# Mutating a minibinder against a PIN family toxin

The target was a PIN family toxin component of a toxin-antitoxin system from Burkholderiales.

Target sequence: MKPALRVVLDTNVVLSALVFGGGPAARVRSGWQSRRIVPLASSATVGELLRVLAYPKFKLTANAQEDLLADYLPYVQIVKIPNSPPIVPPCRDPFDLPFLHLAIAGKARALVSGDKDLLVLDGAPGLCRVFAVEAFCREVLGE

Starting binder: NEEREEEERILRIFLRILRRLFKDGDFEMFEYMLKRYDEFKKGELDFDDMLDEFVEFLQKYAKQ

The predicted pose of the binder on its target:
């Protein structure tokens, strides 16, 4: 068996996979469930996911939020980000920094995001490839 | 402070998920997790270590 592929999934990718359940995000979820990929997470990215999942617009009870998280959190690998975080490519949105820190510190093979500010960084020195979700499924998962 | 309060909120969510995954009779393991959480609140464990430990328990019990 090949080792699981180490990936960083931005919050919207995880949220789409857990809440809406369709399309390419569902294929990413199948990937972590079958252990083809290992989602990396840090304290910052876990905190963001928990905050976003609780937003009233999703209309989820606390029990529903916990059920969704139970389908994701057991599959993650926690990465401790150093107090002096790794040097990252210039990024326009400081809220994207935790995903870049995580990808570099965790030695991720891919960063998956729909965010244009992250996607533009594909090819930057010292960073893994950055994929939109559909491209990740096609080019990495082979689906 | 606000950072500490957020850390405690995150860990309480993990504790609730763990409680729901434990079957009847696994009360001793859950009491161990509450003790570890108390040690975190006293400053004896850092947040990243406590988070990692909780995820390891989730991995263990979610497979059952």
């Amino acid at each position: 068996m090949k080792p699981a592929l180490r990936v960083v999934l931005d919050t919207n990718v995880v949220l789409s996979a857990l809440v809406f359940g369709g399309g390419p995000a569902a294929r990413v979820r199948s990937g972590w469930q079958s252990r083809r990929i290992v989602p990396l997470a840090s304290s910052a990215t876990v905190g963001e996911l928990l905050r976003v999942l609780a937003y009233p617009k999703f209309k989820l009870t606390a029990n529903a939020q916990e059920d969704l998280l139970a389908d994701y959190l057991p599959y993650v690998q926690i990465v401790k980000i150093p107090n002096s975080p790794p040097i990252v490519p210039p990024c326009r949105d400081p809220f994207d920094l935790p995903f870049l820190h995580l990808a570099i510190a965790g030695k991720a093979r891919a960063l998956v995001s729909g965010d244009k500010d992250l996607l533009v960084l594909d090819g930057a020195p010292g960073l893994c490839r950055v994929f939109a979700v559909e491209a990740f499924c096609r080019e990495v998962l082979g689906e | 402070n606000e950072e500490r309060e957020e850390e405690e909120r995150i860990l309480r969510i993990f504790l609730r998920i763990l409680r729901r995954l434990f079957k009847d009779g696994d009360f001793e393991m859950f009491e161990y997790m509450l003790k570890r959480y108390d040690e975190f609140k006293k400053g004896e464990l850092d947040f990243d270590d406590m988070l990692d430990e909780f995820v390891e328990f989730l991995q263990k019990y979610a497979k059952q």

All structures and effects described here were computed, with outcomes judged from interface scores rather than experiments.

## L58M

We began on the binder's third helix, where L58 rested against target L73 and P74. With methionine there, the mutant was superior by the score and became the running best. M58 kept both partners, and binder R20 gained packing against target E66. A more flexible hydrophobic side chain may have fitted this patch more comfortably.

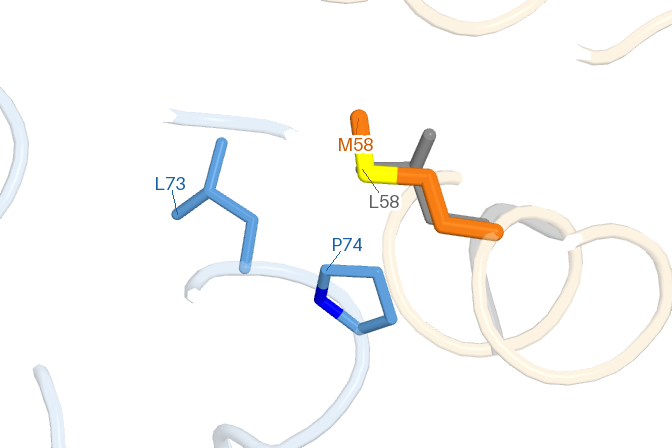
L58M beside target L73 and P74, with the old side chain gray, the new one orange and target residues blue. Only one of the repeated predictions is pictured each time, with dashes for its possible hydrogen bonds; a bond that most other predictions lack is treated as absent in the text.

## I17F

On the first helix, I17 sat against target E66, L69 and A70. Phenylalanine proved inferior by the score. The mutant could not be placed reliably on the target, perhaps because the ring needed too much room.

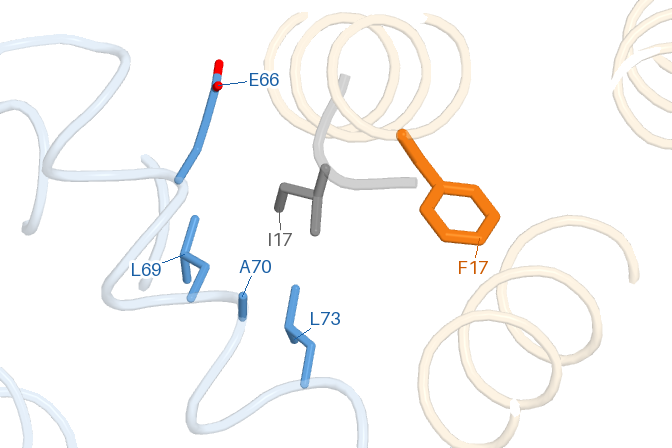
I17F overlaid on the earlier pose, with target E66, L69, A70 and L73.

## I10V, F14Y and R20Q

Here I10 touched target L50, F14 touched V46 and L73, and R20 lay along E66 while forming a salt bridge with D67. The score rated this mutant far inferior. Its placement was uncertain, and we could not separate the effects of a smaller side chain, an added hydroxyl and a lost charge.

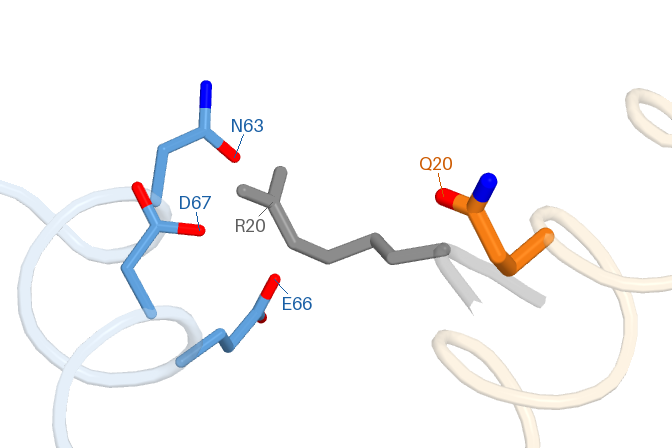
R20Q overlaid on the earlier pose, with target N63, E66 and D67.

## F14Y

Now take F14Y alone, at the contact with target V46 and L73. It was inferior by the score, and no dependable complex emerged. Tyrosine adds only a hydroxyl, but burying that group among hydrophobic residues was probably costly.

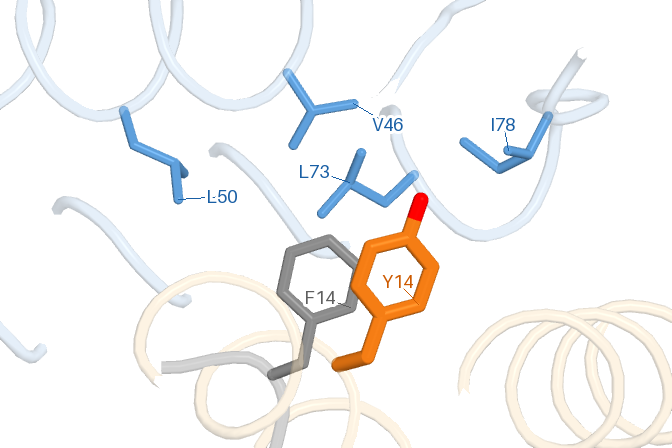
F14Y among target V46, L50, L73 and I78.

## R20T, D48Y and Q59Y

Binder R20 met target E66 and D67, D48 hydrogen-bonded to S43 and touched K80, and Q59 lay against P74, hydrogen-bonding to its backbone. Replacing all three gave an inferior score. With the pose unresolved, lost polar contacts and added bulk both remained possible causes.

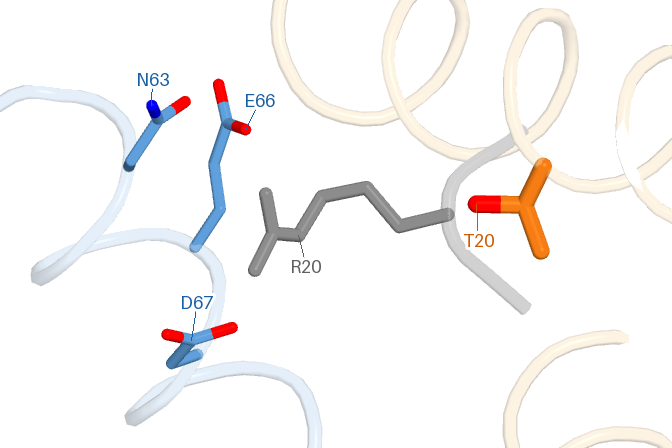
R20T overlaid on the earlier pose, with target N63, E66 and D67.

## F14Y, L51K and Q59F

These mutations altered binder F14 at target V46 and L73, binder L51 at S43 and I78, and binder Q59 at P74. By the score the mutant was inferior, and it had no trustworthy pose. F14Y had already done harm alone, so we learned little about the other two.

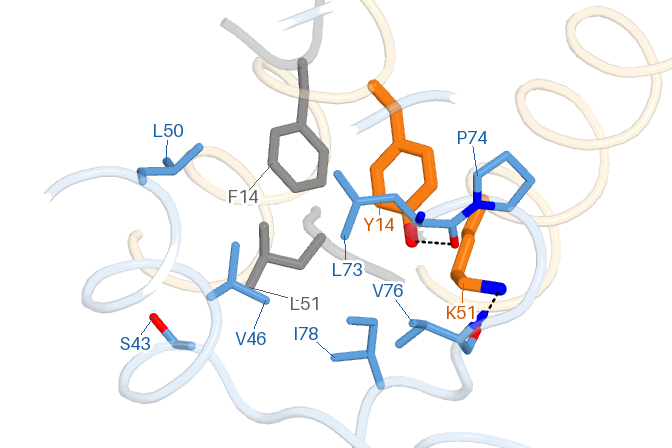
F14Y and L51K with target S43, V46, L50, L73, P74, V76 and I78.

## I13S, F14V and K63E

Binder I13 and F14 covered target L50, V46 and L73, while binder K63 stood near the like-charged target R35. This combination came out far inferior by the score, without a credible placement. Shrinking two hydrophobic side chains may have outweighed any relief of repulsion.

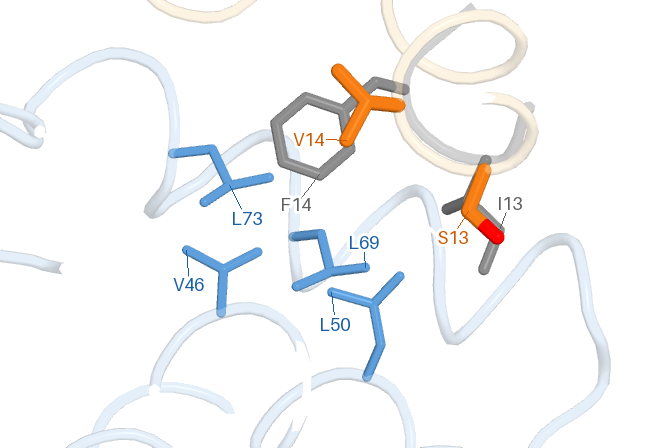
F14V and I13S with target V46, L50, L69 and L73.

## E6I, I17V and R20N

Binder E6 paired with target R51, I17 touched E66, L69 and A70, and R20 paired with D67. The mutant scored as far inferior. Its orientation was unclear, plausibly because two salt bridges were removed at once.

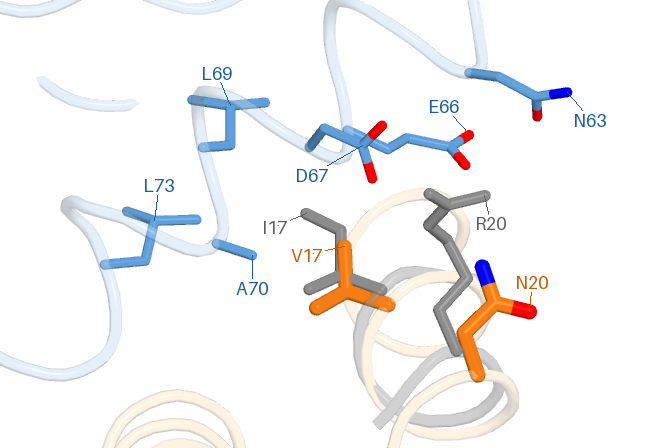
I17V and R20N overlaid on the earlier pose, with target N63, E66, D67, L69, A70 and L73.

## V55F

Back on the third helix, V55 touched only target I78. Phenylalanine was superior by the score, and we carried it forward. The ring reached L73 and V76 as well, and that wider hydrophobic coverage probably helped.

The surroundings shifted too. Binder D49 and D52 took over from D46 in pairing with target K80, and the backbone of A62 hydrogen-bonded to target R35. Binder D48 and Q59 lost their hydrogen bonds to target S43 and P74.

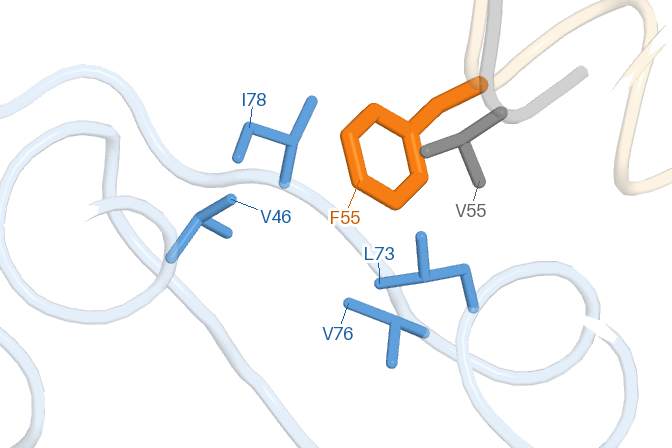
V55F with target V46, L73, V76 and I78.

## R4F, I13T and Y32D

Of these binder residues, only I13 had a steady partner, target L50. The score placed the mutant far below the running best, and no clear pose formed. The contacts could not identify the cause, although aspartate in the second helix might have unsettled the binder's fold.

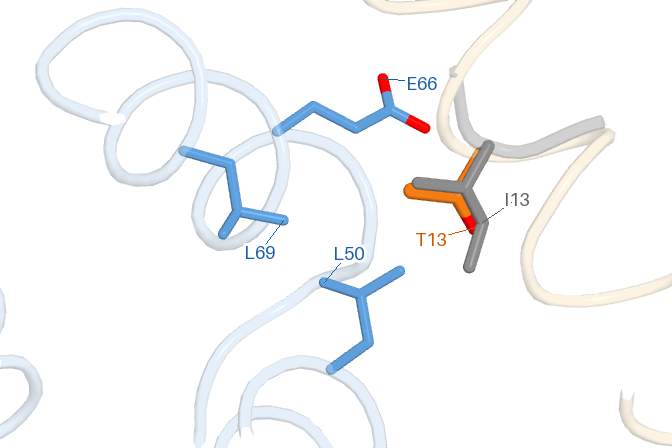
I13T with target L50, E66 and L69.

## R20N

By this point, binder R20 lay along target E66 and formed salt bridges with both E66 and D67. Asparagine alone made the mutant far inferior by the score, leaving its position in doubt. This acidic patch seemed to need a long, positive side chain, which fitted the poor showing of every mutant that had put a neutral residue here.

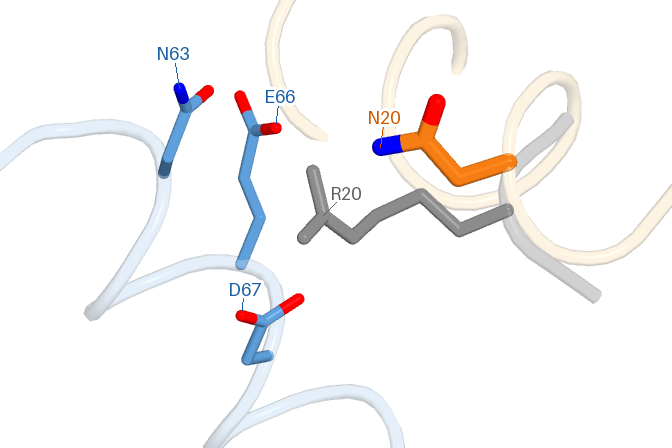
R20N with target N63, E66 and D67.

## I13T, L21K and Q59A

Binder I13 touched target L50, L21 touched P74, and Q59 now hydrogen-bonded to the backbone of V76. Together these mutations were superior by the score, giving a new running best.

T13 still met L50, and A59 only grazed P74. K21 formed a salt bridge with D67 and leaned on A70. Binder I10 gained contact with target G47, while I17 left A70 and R20 stopped packing against E66. Extra positive charge at the acidic patch was a plausible benefit, though we could not credit any one mutation. Notice also that I13T was acceptable in this company.

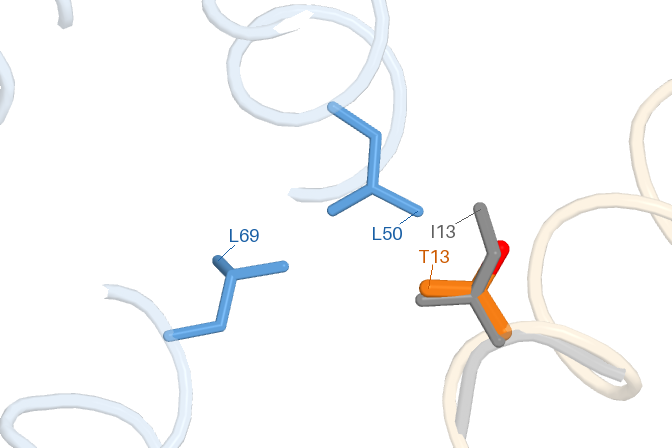
I13T with target L50 and L69.

## E7Q, K35R and F54L

None of these binder residues held a steady contact with the target. The mutant was inferior by the score. The replacements made no lasting contacts either, so the interface offered no explanation.

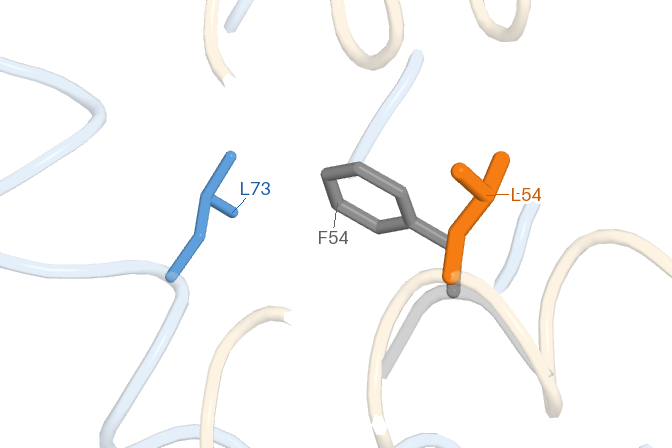
F54L with target L73.

## I17V, D52I and F55V

Binder I17 touched target E66 and L69, D52 paired with K80, and F55 covered L73, V76 and I78. The score found this mutant superior, and it became the running best.

V17 kept both partners and added A70. I52 traded the salt bridge for packing against I78 and K80, while V55 retreated to I78. Binder F22 came onto target A70 and P74, K21 settled against D67, and R9 no longer sat close to the like-charged target R51. The gain may have come from this overall repacking, with phenylalanine at 55, helpful earlier, no longer needed.

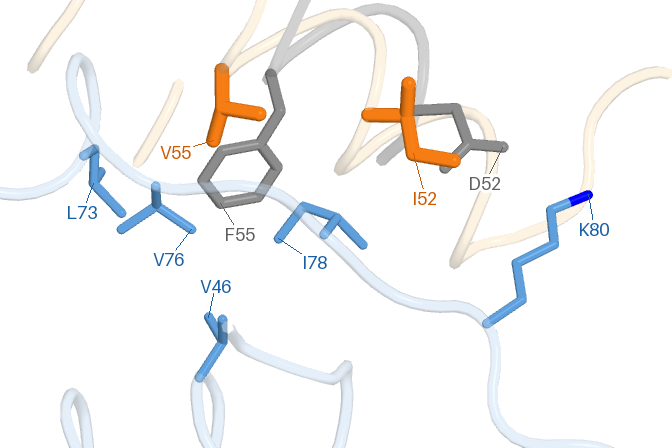
F55V and D52I with target V46, L73, V76, I78 and K80.

## T13I, I52M and M58T

Binder T13 rested on target L50, I52 on I78 and K80, and M58 on L73 and P74. Changing them left the mutant far inferior by the score, with no convincing pose. Short, polar threonine at 58 was one suspect, since leucine and methionine had both covered that patch, but it was not tested alone.

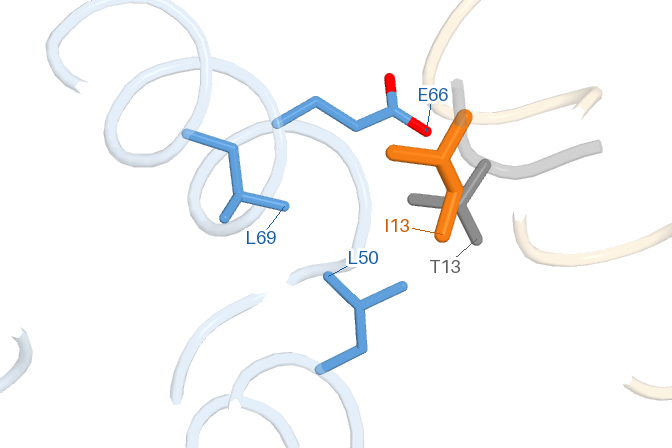
T13I with target L50, E66 and L69.

## E6R, F22P and D46N

Binder E6 paired with target R51, F22 reached from a loop onto A70 and P74, and D46 brushed K80. The result was far inferior by the score. R6 only skimmed target S43 and G47, and neither P22 nor N46 held a contact. Binder K21 let go of D67, although R20 gained contacts with target N63 and E66. Both the charge reversal and the missing ring probably mattered.

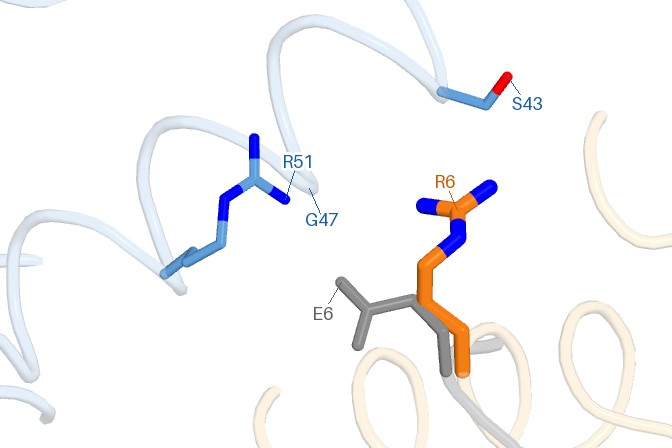
E6R with target S43, G47 and R51.

## F22H

This mutation changed only the binder's ring on target A70 and P74. Histidine scored as inferior. H22 made no steady contact, and as in the proline mutant, K21 lost D67 while R20 gained contacts with N63 and E66. The hydrophobic ring may therefore have both covered the target and helped position its lysine neighbour.

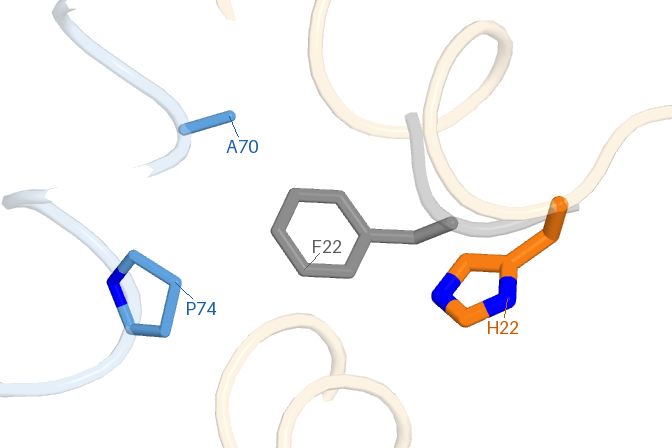
F22H with target A70 and P74.

## R9E

Binder R9 had no lasting partner on the target. Reversing its charge left the score essentially level, so we kept arginine. E9 found no partner either, suggesting that charge mattered little here.

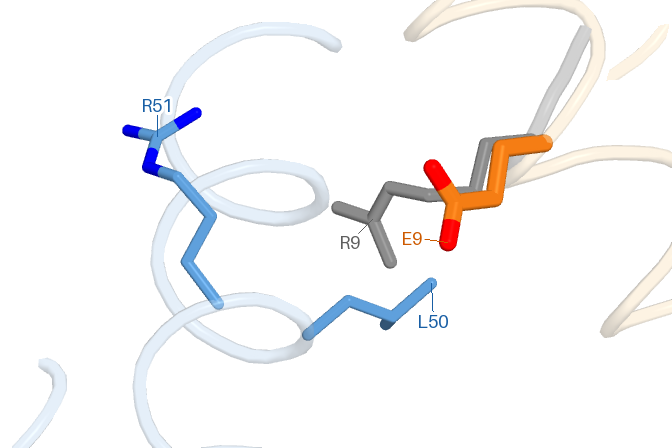
R9E with target L50 and R51.

## What the predictions favored

The best design overall carried I13T, I17V, L21K, D52I, L58M and Q59A. It was far superior to the start by the score, with a confidently predicted interface.

Final binder: NEEREEEERILRTFLRVLRRKFKDGDFEMFEYMLKRYDEFKKGELDFDDMLIEFVEFMAKYAKQ

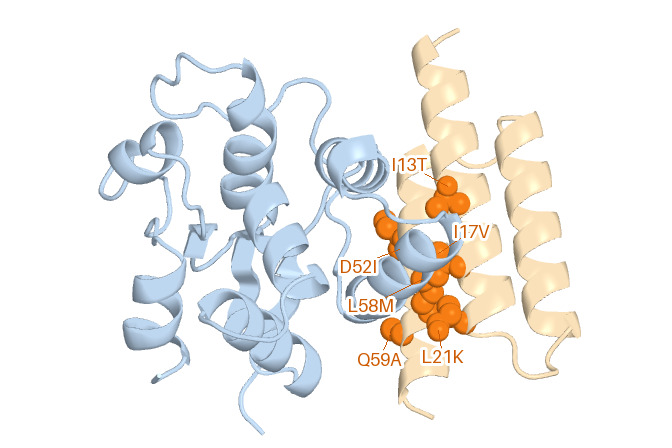
The final complex, with the target pale blue, the binder pale orange and side chains that differ from the start as orange spheres.

The predictions favored a hydrophobic center: binder F14 on target V46, L50 and L73, a modest aliphatic residue at 17 against L69 and A70, F22 on A70 and P74, and M58 on L73 and P74. Binder I10 and T13 covered L50, while L51, I52 and V55 gathered around I78.

Around that center, they favored complementary charges, with the clearest evidence for binder R20 at target E66 and D67. Binder R16 and K21 joined it there, while acidic E6 and D49 met target R51 and K80.

The things to avoid, by these predictions, were a hydroxyl on the ring at 14, aromatic bulk at 17, a short neutral residue at 20 and a polar replacement for F22.